The target was a resolvase from Gammaproteobacteria, or possibly one domain of it: MLSAGLASARARGRNGGRPYKMTPVKLRLAMASMGQSETKVSTLCQELGITRQTLYRHISPVGQLRADGIKLLNRG

The starting binder was an antibody Fv: VH: QVQLVQSGAEVKKPGASVKVSCKASGYNIGLFPSHWVRQAPGQGLEWMGRIGAGKKKNKYAPRLQDRVTMTRDTSTSTVYMELSSLRSEDTAVYYCARLDNSPNAYWGQGTTVTVSS VL: DVVMTQSPLSLPVTLGQPASISCKSSQSLLYDDGYNYLNWFQQRPGQSPRRLIYEASNRSSGVPDRFSGSGSGTDFTLKISRVEAEDVGVYYCMQDLQYPQTFGQGTRLEIK

The predicted pose of the binder on its target:
Amino acid sequence: MLSAGLASARARGRNGGRPYKMTPVKLRLAMASMGQSETKVSTLCQELGITRQTLYRHISPVGQLRADGIKLLNRG
Amino acid sequence: QVQLVQSGAEVKKPGASVKVSCKASGYNIGLFPSHWVRQAPGQGLEWMGRIGAGKKKNKYAPRLQDRVTMTRDTSTSTVYMELSSLRSEDTAVYYCARLDNSPNAYWGQGTTVTVSS
Amino acid sequence: DVVMTQSPLSLPVTLGQPASISCKSSQSLLYDDGYNYLNWFQQRPGQSPRRLIYEASNRSSGVPDRFSGSGSGTDFTLKISRVEAEDVGVYYCMQDLQYPQTFGQGTRLEIK
Repeated sequence: MLSAGLASARARGRNGGRPYKMTPVKLRLAMASMGQSETKVSTLCQELGITRQTLYRHISPVGQLRADGIKLLNRG
Repeated sequence: QVQLVQSGAEVKKPGASVKVSCKASGYNIGLFPSHWVRQAPGQGLEWMGRIGAGKKKNKYAPRLQDRVTMTRDTSTSTVYMELSSLRSEDTAVYYCARLDNSPNAYWGQGTTVTVSS
Repeated sequence: DVVMTQSPLSLPVTLGQPASISCKSSQSLLYDDGYNYLNWFQQRPGQSPRRLIYEASNRSSGVPDRFSGSGSGTDFTLKISRVEAEDVGVYYCMQDLQYPQTFGQGTRLEIK
């Protein structure tokens, strides 16, 4: 369920000093939606608790990952 | 290291189908779109479509959507492009590619498909 | 579909001299996220394509700095500051802002 993950992500942002930071959880949720015709990006950003700028720094409008997105998924 | 290795050349008659494979190594093919691009002899590059990451729907070029199917087998790390009802104008080199919006892009070596009677 | 138009289609160049290739798109490739969704590819004779530039001006890994991309919106340019023998091939621009993704016709670069 998307809304449960979104609420957790927003709560973490308010407590940790950097609200709107992309996380692996938020990125996986964004990857499920980006590049589909029905996706409203502004609504997705609001639900994930991130800015459009932060979203697009990780993933393109057609759903292709940027370097920051690849790095975030491959952290190890 | 990321590598894309394609199946060998094919010769087909008009009306047949061809299925080209592309084996990926060095990354999880379920996380990245896989693109197919073809090039007829002496001609430019034509985007055919891409396999969506995860459960996203595939996207196909409108010119080909009635005849092309792209599939993925994550257990063998292999993607496939199948083109049916072949015509002589389908004679081309077929490439698979991973084309992120990042410093890296990866291409297979190409597969020649010849359609002749 | 976004139509990509390259010029020139044939480009004879003297070794060591600069080369410039133009690409024009039928729609703006500058999205409201601030990025231009324009790529440049090189295809040497008998080889697979190789990406040179992504997002209009960023060099891909391993691409020499004599290659540079510029432009925004609908007008883009690939420049080679000093052409070398290994630069012979066909160059394609491509947009990846929307589906179907589309290529220009190609520009054949030859040493004269």

The site centred on the target's S60–R66 loop and the helices around it. Target Q64 drew hydrogen bonds from both antibody chains, L65 and I70 met the heavy chain (HC), and R52, Y56, P61 and R66 faced the light chain (LC). Binder residues carry an HC or LC label, and numbering is sequential along each chain. All structures and effects of sequence changes were inferred by computation, not measured. Each design was built from, and compared with, the best so far, called the baseline.

The first swap was LC L97→V, in CDR-L3, where the leucine only grazed target P61 and V62. The model said this greatly weakened the interface. It could not place the variant reliably, so there were no new contacts to read. Perhaps the leucine filled space that a shorter, beta-branched valine could not.

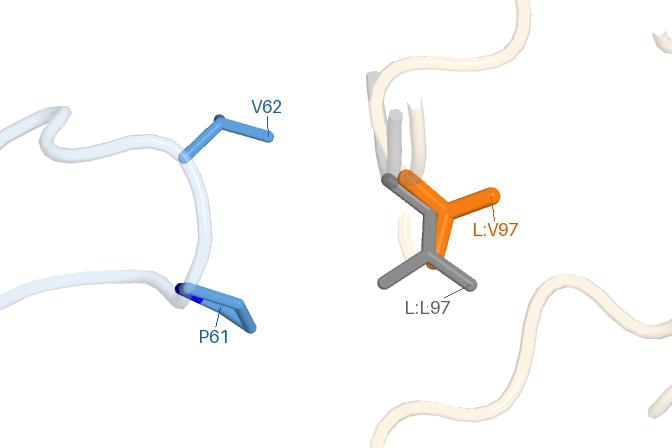
LC L97→V is overlaid on the baseline pose beside target P61 and V62, with the old side chain gray, the new one orange and the target's residues blue. These views use one predicted model apiece and draw its polar contacts as dashes; only those that persist from model to model count as bonds in the text.

HC S102→L enlarged a CDR-H3 serine that rested against target A67. The variant was expected to bind far more weakly than the baseline. No dependable pose emerged, but a plausible reading was that the space beside A67 suited only a small side chain.

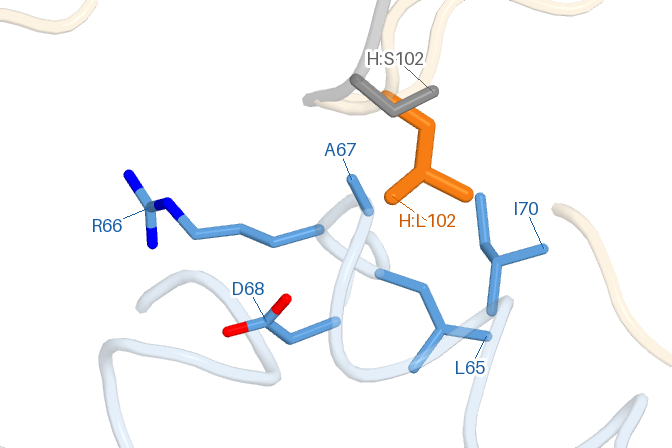
HC S102→L is overlaid on the baseline pose near target L65, R66, A67, D68 and I70.

HC R98→P changed the base of CDR-H3, where the arginine brushed target I70. Predicted binding fell short of the baseline, and the pose was uncertain. With so little direct contact to lose, the cost may have come from proline constraining the loop's backbone.

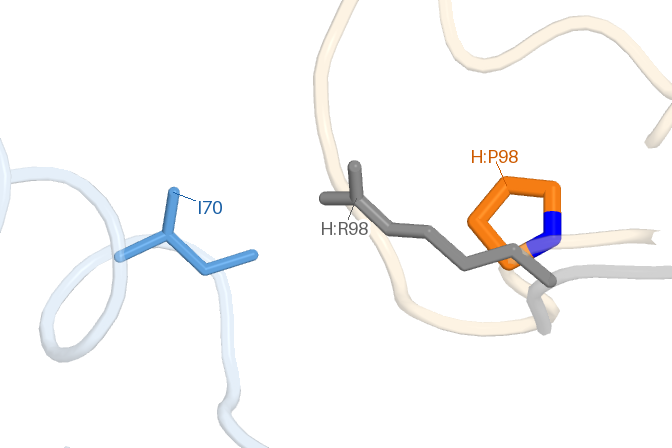
HC R98→P is shown with target I70.

LC D32→E lengthened a CDR-L1 side chain that formed a salt bridge with target R52. With this swap, recognition of the target was predicted to improve. Glutamate kept the bridge while also hydrogen-bonding to and lying against target Y56, and neighbouring LC D33 gained a salt bridge with target R66. The extra methylene probably let one acid reach two partners. This design became the baseline.

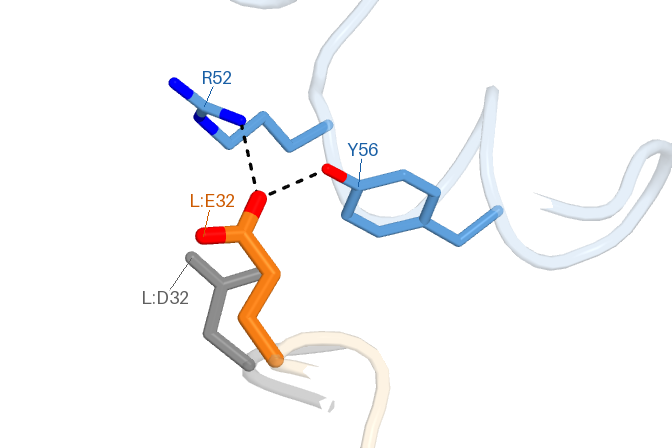
LC D32→E is shown with target R52 and Y56.

The next design paired HC N101→T with LC Y31→Q. The CDR-H3 asparagine hydrogen-bonded to target Q64, paired backbone to backbone with L65 and touched R66, while the CDR-L1 tyrosine lay against target Y56 and P61. The model predicted a much weaker interface and gave no trustworthy pose. Either the asparagine's amide or the tyrosine's ring could have been missed.

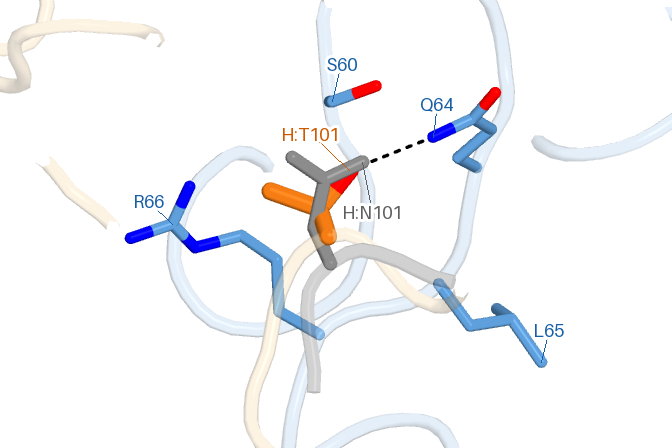
HC N101→T is shown among target S60, Q64, L65 and R66.

LC Y37→K came with LC Q101→T. The tyrosine, in CDR-L1, covered target S60, P61 and R66 and hydrogen-bonded to R66, and the CDR-L3 glutamine bonded to target Q64. This design was expected to bind far more weakly than the baseline. Its geometry was unresolved, though lysine would put a positive charge near R66, and threonine might be too short to reach Q64.

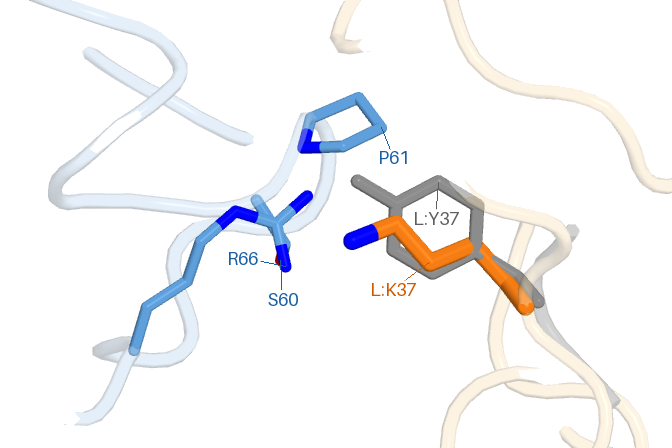
LC Y37→K is overlaid on the baseline pose beside target S60, P61 and R66.

HC K56→F and HC N101→L made two polar positions hydrophobic. The CDR-H2 lysine hydrogen-bonded to the backbone of target M31 and M34 and touched A32 and Q36, while the asparagine held target Q64, L65 and R66. In the prediction, binding underperformed the baseline, with no clear placement. Leucine cannot make side-chain hydrogen bonds, a possible cause, but the two swaps could not be separated.

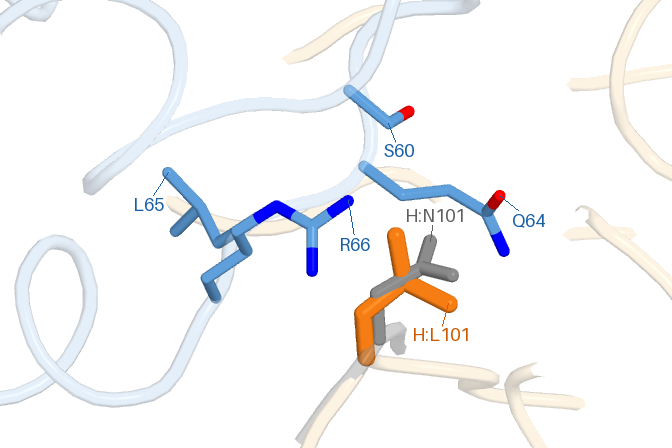
HC N101→L is shown among target S60, Q64, L65 and R66.

HC R98→Q and LC Y37→H revisited the arginine skimming target I70 and the tyrosine over target S60, P61 and R66. With both in place, recognition was predicted to deteriorate sharply. The model settled on no firm arrangement. Histidine's smaller ring may have covered the target loop poorly, or CDR-H3 may have needed the arginine for its shape.

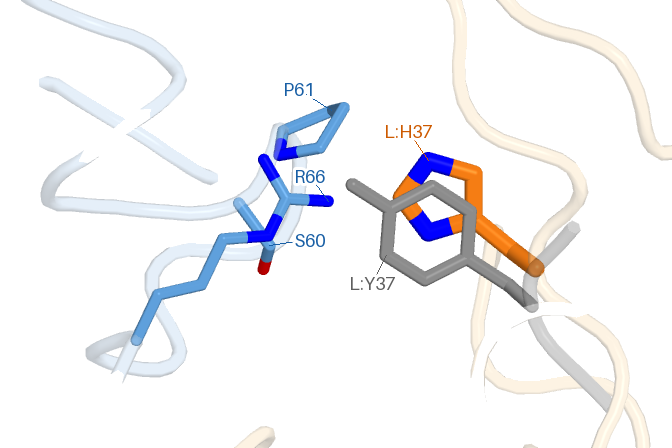
LC Y37→H is shown with target S60, P61 and R66.

HC L31→D was combined with HC K56→G. The CDR-H1 leucine made only glancing contact with target M31 and L65, whereas the lysine bonded to the target backbone at M31 and M34. The model said the pair greatly strengthened the interface, and both swaps entered the baseline.

HC D31 formed a salt bridge with target R28 and leaned on L73. HC G56 hardly reached target A32, but its neighbour HC K57 now touched target Q36 and formed a salt bridge with E38. A loosely engaged leucine had given way to a charge pair, and removing one lysine may have let the next settle in. Neither swap was tested alone.

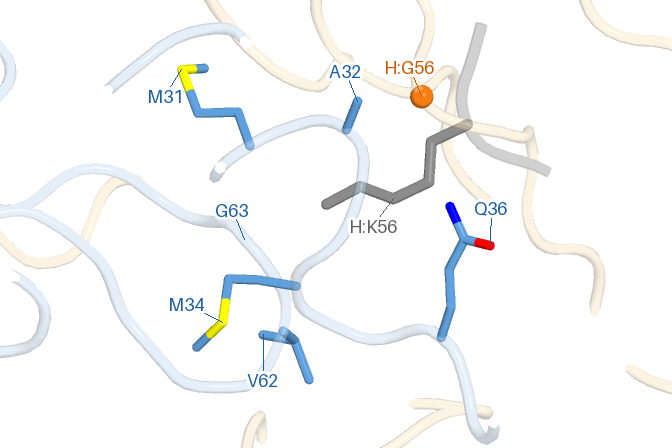
HC K56→G is shown near target M31, A32, M34 and Q36.

LC Y35→F and LC Y37→F removed two hydroxyls from CDR-L1. The first tyrosine lay against target R66, and the second now against just S60 and P61. The variant was expected to bind more weakly than the baseline. Both rings kept their partners, so the contacts did not explain the loss.

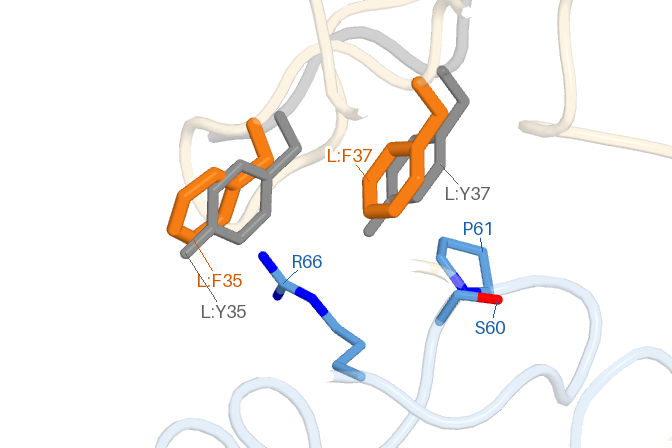
LC Y35→F and LC Y37→F are shown with target S60, P61 and R66.

HC S102→R replaced the serine beside target A67 with a long, charged side chain. Its computed binding fell far below the baseline. Arginine hydrogen-bonded to the backbone of target L65 and touched L65, R66, A67 and I70, but its charge sat close to that of R66, and HC N101 lost its contact with that residue. Since uncharged leucine also fared badly here, bulk was the likelier shared problem, perhaps compounded by repulsion.

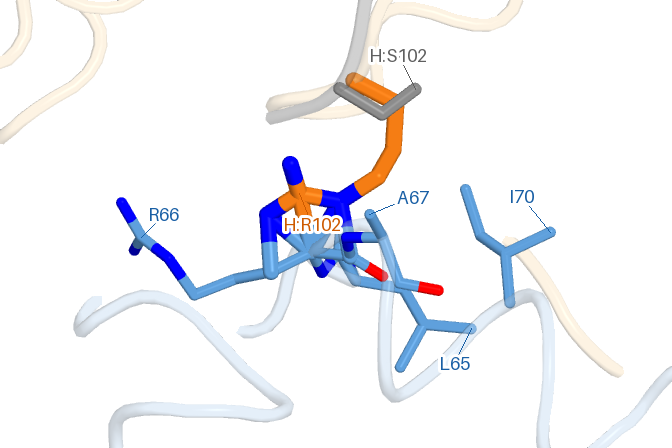
HC S102→R is shown among target L65, R66, A67 and I70.

LC Y37→F was then made alone, on the ring covering target S60 and P61. With this swap, recognition was predicted to deteriorate greatly. Phenylalanine retained both contacts, so the hydroxyl seemed to matter for a reason they did not reveal. The milder loss in the earlier pair hinted that LC Y35→F had partly compensated.

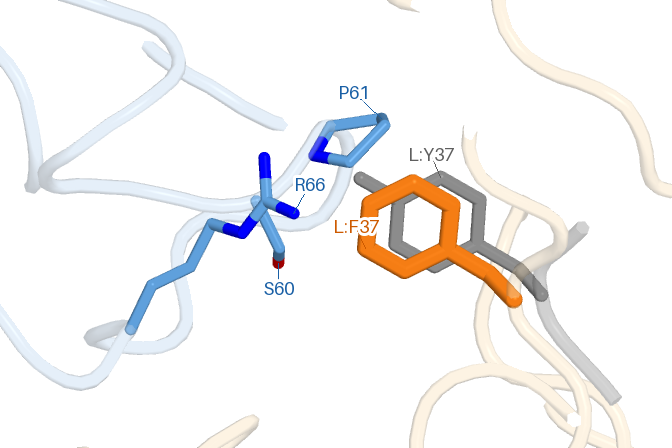
LC Y37→F is shown with target S60, P61 and R66.

HC K55→F altered a CDR-H2 lysine that scarcely reached target A32. The model said the interface stayed about as strong, and the baseline stood. Phenylalanine made the same marginal contact, suggesting a position too peripheral for its chemistry to count for much.

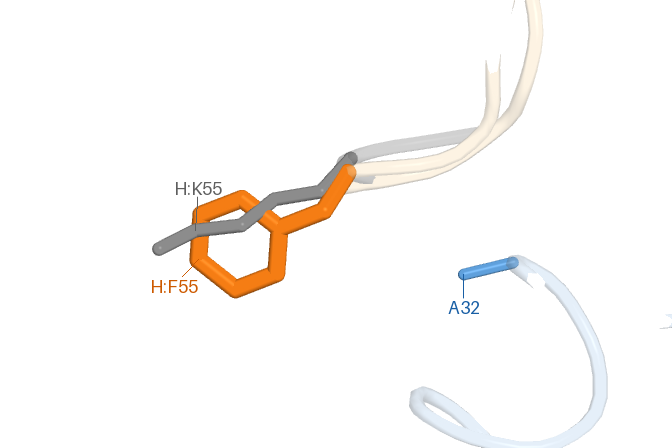
HC K55→F is shown beside target A32.

HC D31→W came with LC Y99→R. The aspartate paired with target R28 and touched L73, while the CDR-L3 tyrosine rested on target G35 and V62 and hydrogen-bonded to the V62 backbone. This design was expected to bind far more weakly, and its pose was unreliable. Giving up a salt bridge, an aromatic contact or both could have accounted for that.

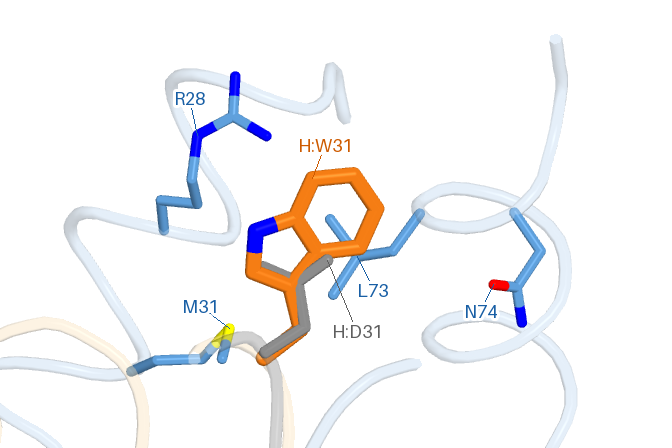
HC D31→W is shown near target R28, M31, L73 and N74.

LC Y35→D put an acid in place of the ring lying against target R66. Predicted binding roughly matched the baseline, and the swap was not kept. Aspartate formed a salt bridge with R66, apparently an even trade for the lost packing.

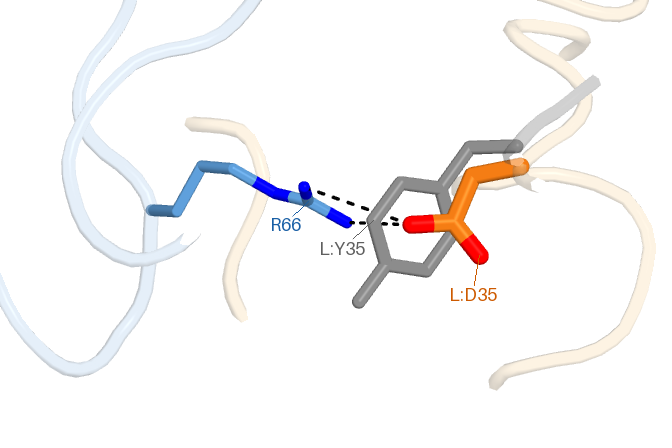
LC Y35→D is shown beside target R66.

HC D31→N and HC F32→H changed adjacent CDR-H1 residues, the acid paired with target R28 and the ring seated on target L65 and I70. With both swaps, recognition was predicted to continue about unaltered, so the baseline stayed. Asparagine hydrogen-bonded to R28 and still touched L73, while histidine only skimmed target M31, L65 and I70. A neutral polar partner for R28 seemed sufficient, at least in this pairing.

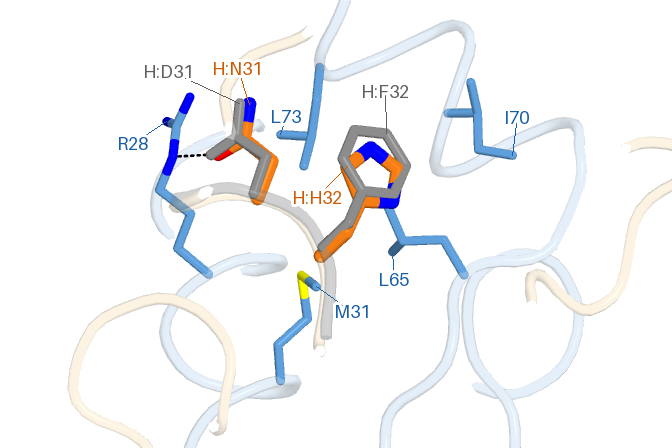
HC D31→N and HC F32→H are shown with target R28, M31, L65, I70 and L73.

LC Y31→F was paired with LC D33→F. The tyrosine hydrogen-bonded to target Y56 and pressed against Y56 and P61, and the aspartate also touched Y56. The model said the interface held about level, and neither swap was carried forward.

LC F31 kept the packing, and LC F33 spread over target R52, Q53 and Y56. LC Y35 also reached Y56, and HC N101 gained a backbone hydrogen bond with target A67. However, LC positions 31 and 32 both lost their hydrogen bonds to Y56, so gains and losses may have cancelled.

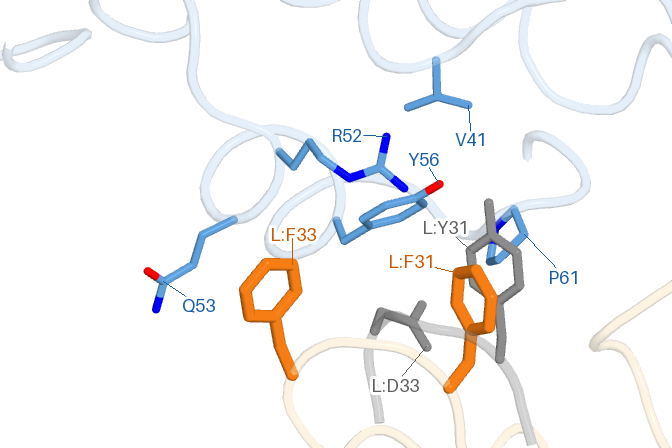
LC Y31→F and LC D33→F are shown with target V41, R52, Q53, Y56 and P61.

HC N104→I came with LC Y35→R. The CDR-H3 asparagine had no consistent contact with the target, and the tyrosine lay against target R66. Predicted binding outperformed the baseline, and both swaps were kept.

LC R35 hydrogen-bonded to the backbone of target Y56 and stayed against R66 despite their like charges. HC I104 still made no lasting contact. The new bond may have outweighed the repulsion, or isoleucine may have helped indirectly by shaping CDR-H3, but no design isolated either swap.

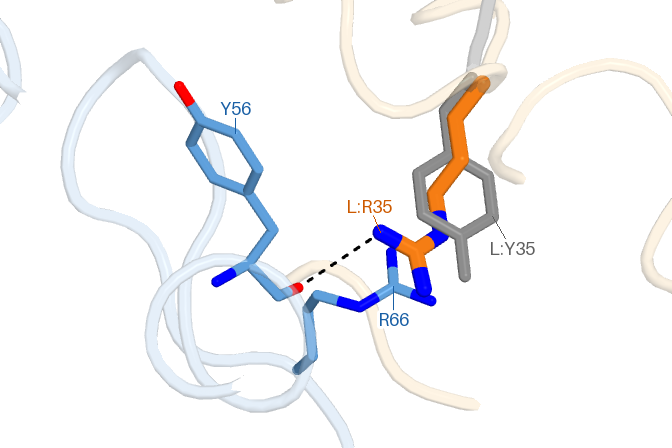
LC Y35→R is shown with target Y56 and R66.

That design was the best overall, predicted to bind far better than the start. It carried HC L31→D, HC K56→G, HC N104→I, LC D32→E and LC Y35→R: VH: QVQLVQSGAEVKKPGASVKVSCKASGYNIGDFPSHWVRQAPGQGLEWMGRIGAGKGKNKYAPRLQDRVTMTRDTSTSTVYMELSSLRSEDTAVYYCARLDNSPIAYWGQGTTVTVSS VL: DVVMTQSPLSLPVTLGQPASISCKSSQSLLYEDGRNYLNWFQQRPGQSPRRLIYEASNRSSGVPDRFSGSGSGTDFTLKISRVEAEDVGVYYCMQDLQYPQTFGQGTRLEIK

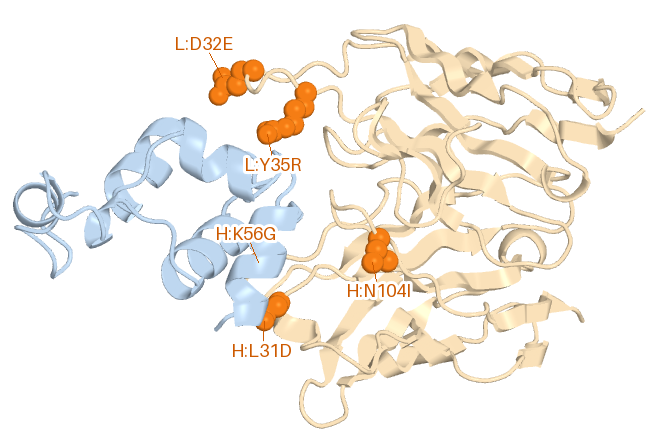
The whole final complex shows the target in pale blue and the binder in pale orange, with side chains that differ from the start as orange spheres.

The predictions favored a binder that preserved its fit around the target's S60–R66 loop. Target Q64 took hydrogen bonds from HC H35, HC N101, LC D96, LC Q101 and the backbone of HC L99. Around that polar centre, LC Y31, LC Y37, LC L97 and LC Y99 covered target P61 and V62, HC F32 met target L65 and I70, and LC E55 paired with target R66. Single swaps argued most clearly for tyrosine at LC 37, leucine at LC 97 and a small residue such as serine at HC 102.

On the flanking helices, the predictions favored partners for the target's arginines: glutamate at LC 32, long enough for both R52 and Y56, and aspartate or perhaps asparagine at HC 31 for R28. Glycine at HC 56, arginine at LC 35 and isoleucine at HC 104 were each favored as part of a pair. HC 55 and LC 35 tolerated quite different side chains.

The changes to avoid were bulk at HC 102, proline at HC 98, valine at LC 97 and even the loss of the hydroxyl at LC 37. Replacing HC N101 also looked risky, though it was only ever changed alongside another residue.